Designing a helical minibinder for a bacterial tryptophan-tRNA ligase

This site asks a binder to cover a stretch of mostly helical, hydrophobic surface while accommodating the lysine, arginine, glutamate and asparagine side chains scattered around it. The target is a bacterial tryptophan-tRNA ligase, and the binder is a 68-residue pair of helices joined by a loop. All structures here are models, and all binding outcomes are predictions drawn from them, not measurements.

Target sequence: MSKSDPNQKSFITLLDEPKQLEKKIKSAVTDSEGIVRYDKENKPGIANLLTIYSVLGNISIAELEQKYEGKGYGEFKGDLANVVIEALKPIQDRYYELIESDELDRILDEGAEKAKTAQQTKC

Starting binder: SVAEKVLKKIYKIVKKILAAIIKLIDGGDTDEEEAKKVKKKIDKGNEELDEEVAKKAAEAAKEEEEED

Predicted complex (target, then binder):
């Protein structure tokens, strides 16, 4: 039943999108040094990921370099994936709530009731 | 149904944000301004969801007025 419904397929695919982002981040091209350091000229792959992490995670690049001191790219990429997924999570949770609850139906019903009442003012 | 149209619109908004993030990762040349634009898209996503629901509720009420 649910898997043959186009609307069910659509929101199932949406829920799978964070896993695709995680795979994309983990497979992102970096370098062989294994050191998390911002050097756009010599380490452009890591520099790109550091910029994304810094902005989405609200943490400075210098703090990230400190955080990952002595650690590898695997741990860095894993944590970056979580930061990106968490940034998207409120929007995705709201979409899921609208699909799985009657909240959308209530909002639409309330709008229709308010419009009818406004038309029939001065009863 | 109006609910289905709202859900499809929200899905498109989420897909656009996901595509923007993937472009940052694949582009390999993200500066701070580009990342901040995507961050702002994410932050506005919740506002756009609620605005679209309210808009479609008003459209649904208007369609009821136009019935015979």
């Amino acid at each position: 039943m649910s898997k043959s419904d186009p609307n069910q397929k659509s929101f199932i695919t949406l829920l799978d999108e964070p896993k695709q982002l995680e795979k994309k981040i983990k497979s992102a091209v970096t370098d062989s040094e294994g050191i998390v350091r911002y050097d756009k000229e010599n380490k452009p792959g890591i520099a790109n990921l550091l910029t994304i992490y810094s902005v989405l995670g609200n943490i400075s690049i210098a703090e990230l370099e400190q955080k990952y001191e002595g650690k590898g790219y695997g741990e860095f990429k894993g944590d970056l994936a979580n930061v990106v997924i968490e940034a998207l999570k409120p929007i995705q949770d709201r979409y899921y709530e609208l699909i799985e609850s009657d909240e959308l139906d209530r909002i639409l019903d309330e709008g229709a009731e308010k419009a009818k009442t406004a038309q029939q003012t001065k009863c | 149904s109006v609910a289905e149209k709202v859900l499809k619109k929200i899905y498109k908004i989420v897909k656009k944000i996901l595509a923007a993030i993937i472009k940052l990762i694949d582009g390999g040349d993200t500066d701070e301004e580009e990342a901040k634009k995507v961050k702002k898209k994410i932050d506005k996503g919740n506002e756009e969801l609620d605005e679209e629901v309210a808009k479609k509720a008003a459209e649904a009420a208007k369609e009821e007025e136009e019935e015979d």

Each mutant carries swaps in the binder and is compared with the baseline, the best design so far.

The Val14Leu, Leu18Phe, Leu24Arg mutant is predicted to bind about as strongly as the baseline. On the first helix, binder Leu14 adds contacts with target Ile91 and Tyr95, and Phe18 spreads to target Leu14, Pro18 and Gln92. Arg24 keeps a backbone hydrogen bond to target Asn48 but gives up target Ile52. Gains and losses may cancel, and the baseline stays.

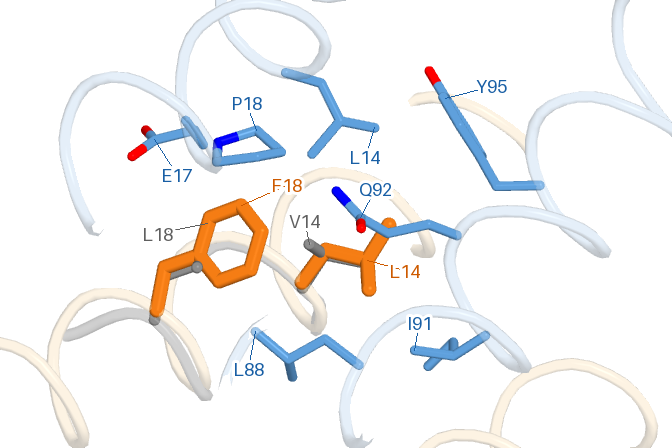
Leu18Phe and Val14Leu near target Leu14, Glu17, Leu88 and Ile91, with old side chains gray, new ones orange and target residues blue. Dashes in these pictures mark polar contacts in a single prediction; only those that persist from model to model count as bonds in the text.

Introduced together, Leu24Tyr and Leu49Ala give a predicted affinity that is roughly conserved. Tyr24 retains target Ile52 and adds hydrogen bonds to target Asn48, but the binder's loop residue Thr30 loses some of its hold on both. On the second helix, Ala49 leaves target Arg94 and only grazes Ile91. Neither swap is kept.

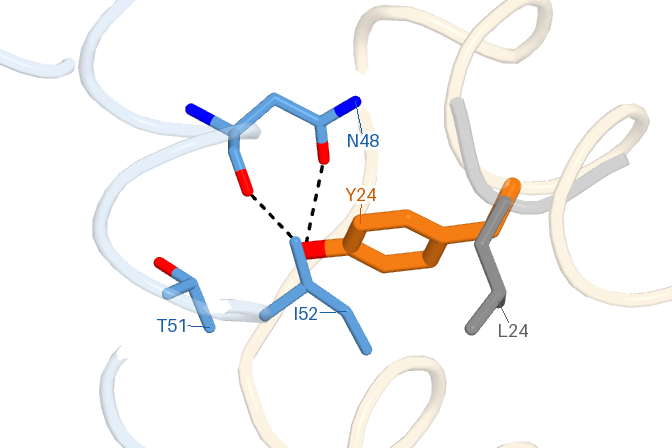
Leu24Tyr beside target Asn48, Thr51 and Ile52.

Introducing Asp26Leu and Lys56Ala leaves the computed affinity about unchanged. Position 26, at the end of the first helix, loses its salt bridge to target Lys24, while position 56 hardly reaches the target either way. The bridge seems dispensable, and the baseline stands.

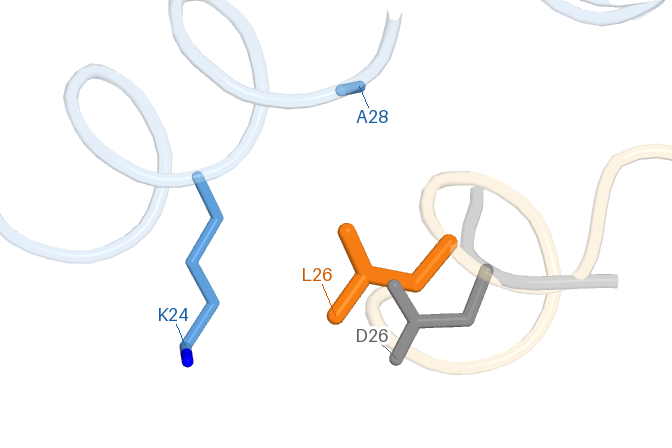
Asp26Leu near target Lys24 and Ala28.

Ala61Ile is predicted to make little difference to binding. Late in the second helix, the larger side chain meets target Ala112, but binder Asp50 loses its salt bridge to target Arg94. The swap is dropped.

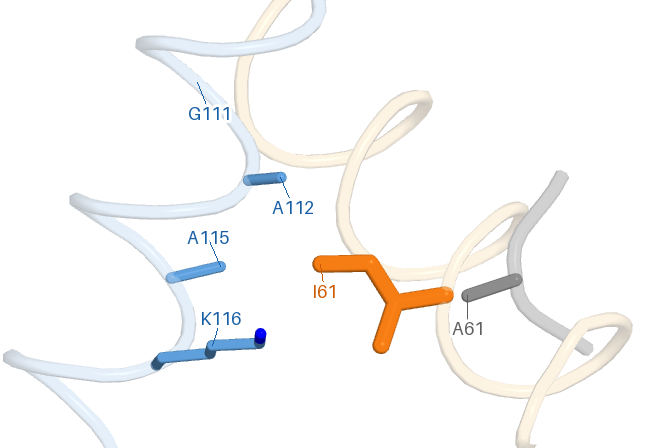
Ala61Ile facing target Gly111, Ala112, Ala115 and Lys116.

Asp50Lys with Lys56Met leaves the modelled complex about as stable as before. Lys50 puts a like charge near target Arg94 and forfeits the salt bridge, while Met56 settles against target Leu98 and Leu104. The new hydrophobic contact may offset the loss, and the baseline is unchanged.

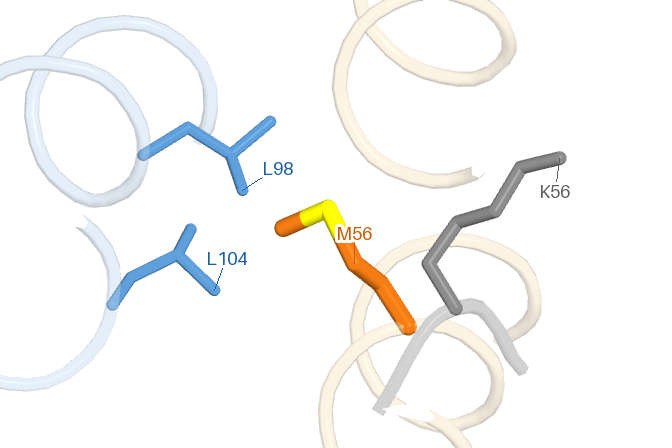
Lys56Met by target Leu98 and Leu104, with the old binder laid onto the new pose.

Bearing Val2Asp, the binder is expected to bind with much the same strength. Valine touches target Leu108, whereas aspartate finds no lasting partner, so this tip of the first helix appears to contribute little. Val2 stays.

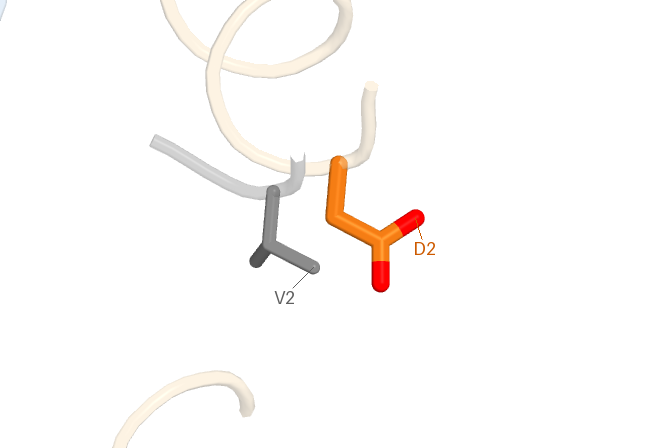
Val2Asp, with the old binder laid onto the new pose and no target residue near enough to draw.

The Gly28His, Ala35His, Ile42Gly mutant is predicted to bind far less strongly and is discarded. It cannot be placed reliably on the target, so its contacts are unknown. In the baseline, the loop's Gly28 skims target Pro44 and Asn48, and on the second helix Ala35 meets target Val55 and Ile42 meets target Ala87. Histidines could crowd the small positions, and glycine removes a hydrophobic side chain and tends to weaken helices, but no swap can be singled out.

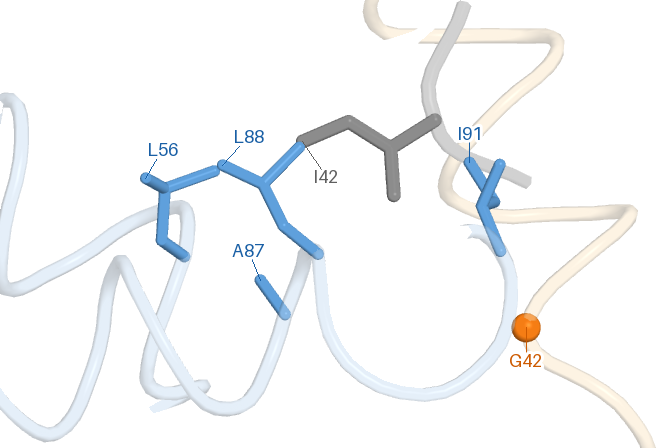
Ile42Gly near target Leu56, Ala87, Leu88 and Ile91, with the mutant laid onto the earlier design's pose.

Introduced alone, Leu49Ala gives an improved predicted affinity and becomes the baseline. Position 49 moves its contact from target Arg94 to Ile91, and binder Asn46 gains target Pro90. The smaller side chain may let the second helix seat better. Since the same swap brings no gain alongside Leu24Tyr, the tyrosine may cancel its benefit.

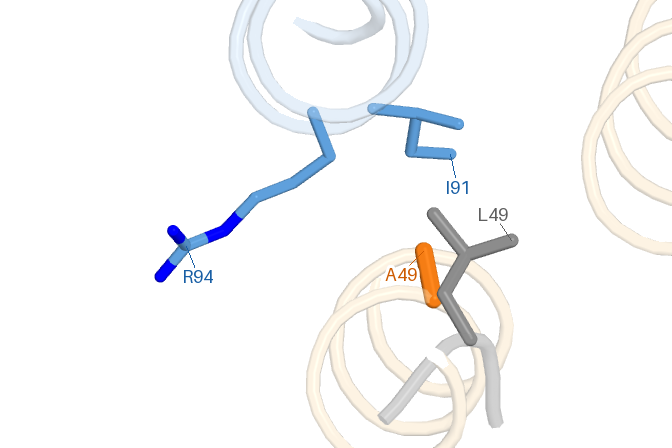
Leu49Ala beside target Ile91 and Arg94.

Introducing Val14Tyr and Asn46Ile increases the computed affinity, and both are carried forward. Tyr14 keeps target Leu14 and Ile91 and extends to Glu17 and Leu88. Ile46 gives up a hydrogen bond to the backbone of target Ile91 but stays against that residue and Pro90. Together they plausibly cover this hydrophobic patch better from both helices, though their shares cannot be separated.

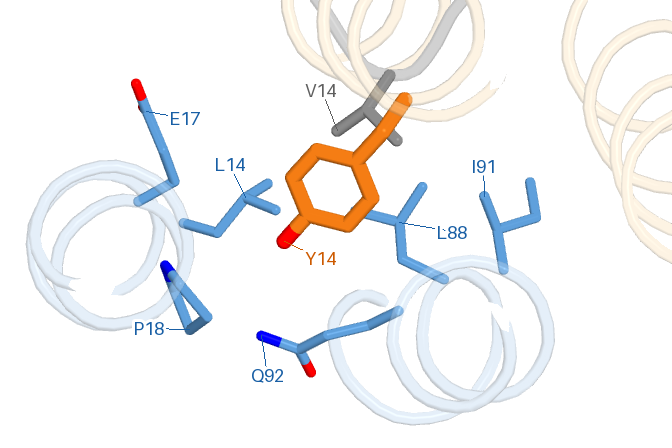
Val14Tyr among target Leu14, Glu17, Leu88 and Ile91.

Lys15Met with Leu18Ser is predicted to improve binding, and the pair joins the baseline. Met15 replaces a salt bridge to target Glu17 with simple packing, while Ser18 hydrogen-bonds to that glutamate and still touches target Leu21. Binder Ile22 also gains target Leu21. A small residue at 18 may fit better next to bulky Tyr14, but neither swap is tested alone.

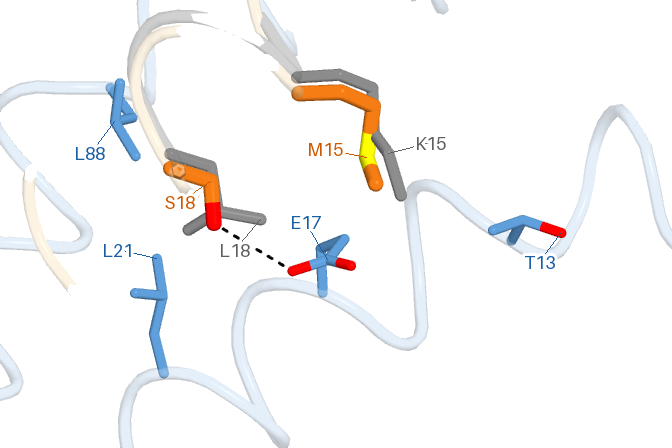
Leu18Ser and Lys15Met near target Thr13, Glu17, Leu21 and Leu88.

Gly45Glu destabilizes the modelled complex and is not kept. Glycine, on the second helix, just brushes target Ile91, and glutamate makes no persistent contact. Binder Ser18 also loses its hydrogen bond to target Glu17. An unpaired charge near a hydrophobic patch may disturb the fit, although the contacts do not show how.

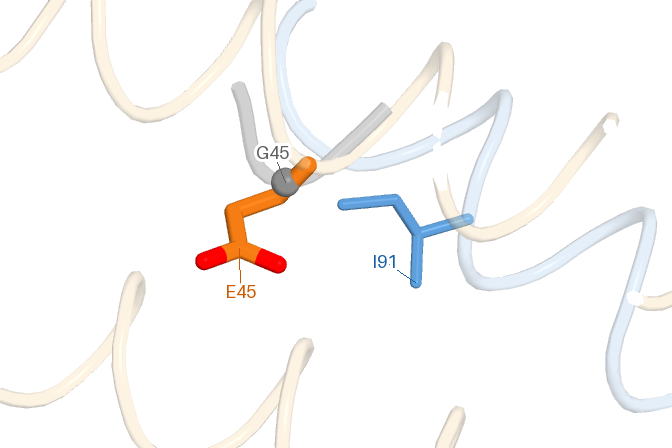
Gly45Glu near target Ile91.

Bearing Leu7Ala, Ser18Ala and Ile22Met, the binder is expected to bind with about unchanged strength. Ala7 still meets target Tyr95, Leu98 and Ile99. Ala18 touches target Glu17 without the hydrogen bond, and Met22 adds target Gln20. The hydrogen bond appears inessential in this combination, and the baseline holds.

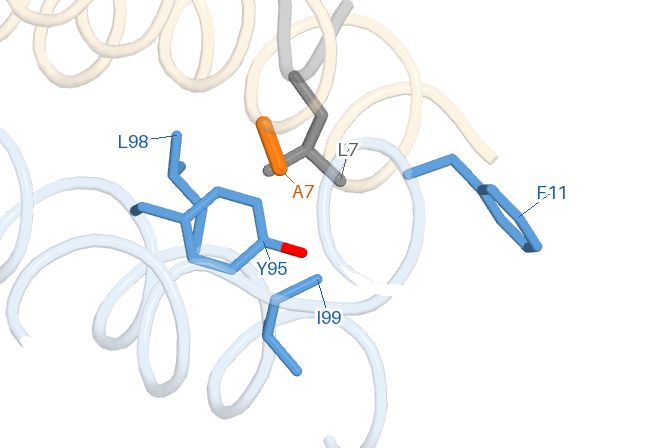
Leu7Ala among target Phe11, Tyr95, Leu98 and Ile99.

The mutant with only Leu7Ala is predicted to bind about as strongly as the baseline. Alanine exchanges target Ile99 for Phe11, and nearby binder Ile10 picks up target Ile91 and Arg94. The first helix seems able to adjust to the smaller residue. Leu7 stays.

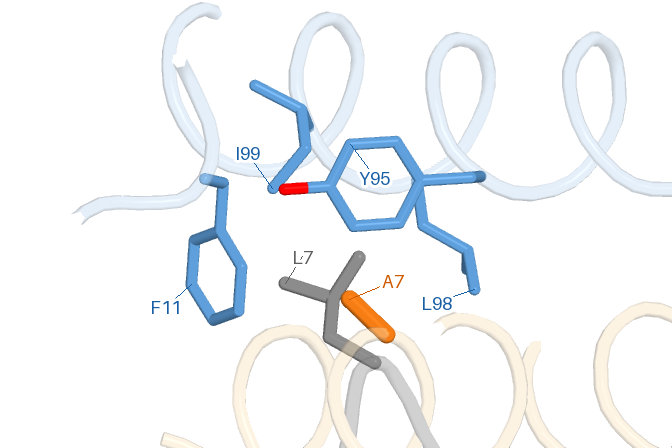
Leu7Ala alone, facing target Phe11, Tyr95, Leu98 and Ile99.

Introduced together, Gly28Asp, Gly45Asn and Lys56Leu give a severely compromised predicted affinity and are discarded. Asp28 only skims target Pro44, Asn45 has no stable partner, and Leu56 loosens the contact that lysine now makes with target Leu98. In the loop, binder Thr30 loses target Ile52. Both glycines are suspects, since each is also replaced in an earlier mutant that fares poorly, but the cause is not isolated.

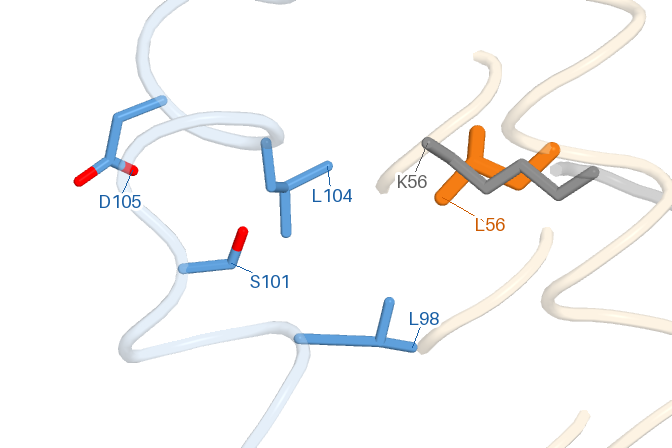
Lys56Leu near target Leu98, Ser101, Leu104 and Asp105.

Introducing Ile17Ala and Thr30Val leaves the computed affinity roughly unchanged. Ala17 largely withdraws from target Leu88, which binder Ile42 now touches. Val30 lacks threonine's hydroxyl and its hydrogen bond to target Asn48, but keeps the backbone bond and rests against target Asn48, Thr51 and Ile52. The new packing may compensate, and the baseline stays.

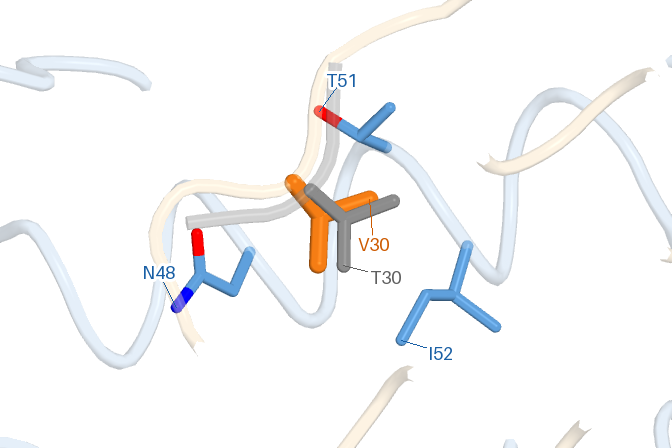
Thr30Val beside target Asn48, Thr51 and Ile52.

Ala3Ile with Asp50Asn is predicted to improve binding, and both enter the baseline. Near the start of the first helix, Ile3 keeps target Asp102 and reaches Leu98. Asn50 turns the salt bridge with target Arg94 into a neutral hydrogen bond. The added hydrophobic contact is a plausible source of the gain, though either swap could contribute.

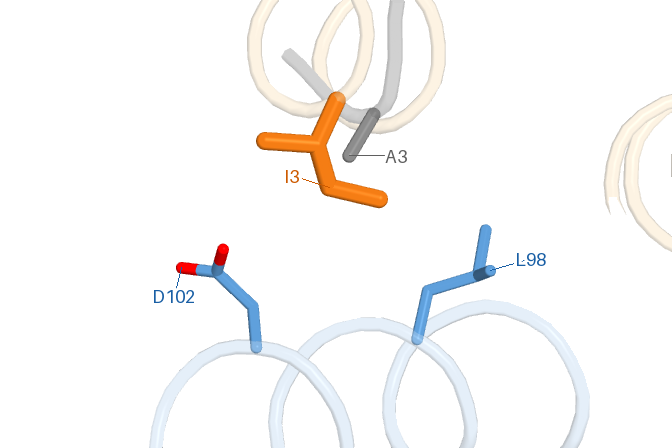
Ala3Ile against target Leu98 and Asp102.

Lys8Met, Ile22Met and Glu32Val together stabilize the modelled complex and are kept. Met22 adds target Gln20 to its contacts with Leu21 and Lys24. Met8 only grazes target Ile12, and Val32, like the glutamate before it, lies lightly by target Thr51 and Val55. Ile22Met brings no net gain in its earlier combination, so removing the two peripheral charges may matter, but the contacts leave this open.

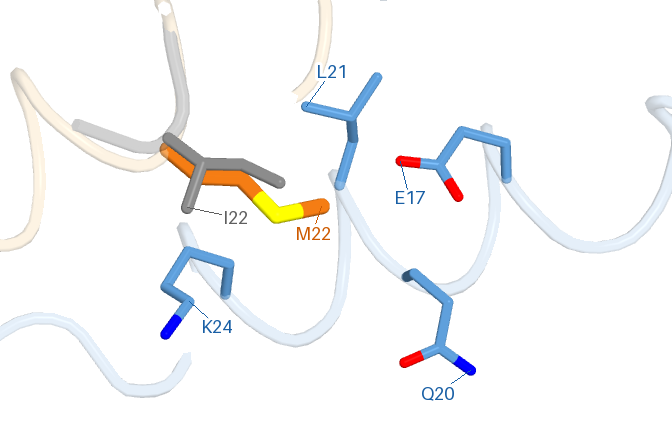
Ile22Met near target Glu17, Gln20, Leu21 and Lys24.

This mutant is the best overall, with a confidently modelled interface and predicted binding far better than the start's. It carries Ala3Ile, Lys8Met, Val14Tyr, Lys15Met, Leu18Ser, Ile22Met, Glu32Val, Asn46Ile, Leu49Ala and Asp50Asn.

Final binder: SVIEKVLMKIYKIYMKISAAIMKLIDGGDTDVEEAKKVKKKIDKGIEEANEEVAKKAAEAAKEEEEED

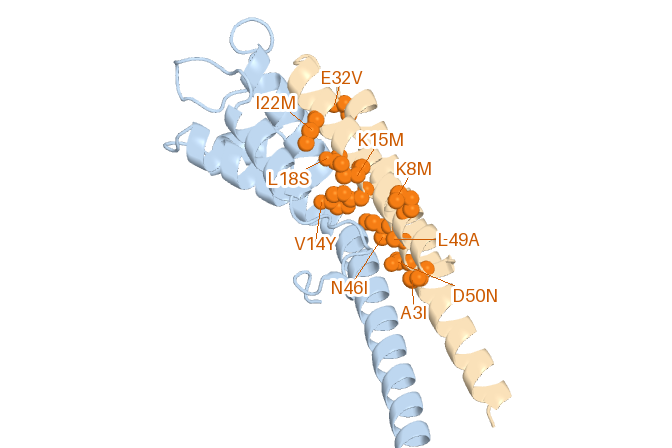
The final complex, with the target pale blue, the binder pale orange and side chains that differ from the start as orange spheres.

The predictions favor hydrophobic coverage along both binder helices. On the first, Ile3, Leu7 and Ile10 cover the area around target Tyr95 and Leu98, with alanine tolerated at 7. The aromatic Tyr14 spans target Leu14, Leu88 and Ile91, Met15 and a small residue at 18 face target Glu17, and Ile21 and Met22 meet target Leu21. On the second, the favored designs have Ala35 against target Val55, Ile42 against target Ala87, and a hydrophobic Ile46 and small Ala49 around target Ile91.

Around the loop, the favored designs hold target Asn48 through backbone hydrogen bonds from binder positions 24 and 30, which survive changes of side chain. Individual salt bridges appear replaceable, and extra contacts alone do not guarantee a predicted gain. The predictions argue against glutamate at binder position 45 and, less certainly because those swaps come in groups, against replacing Gly28, enlarging Ala35 or stripping the side chain from Ile42.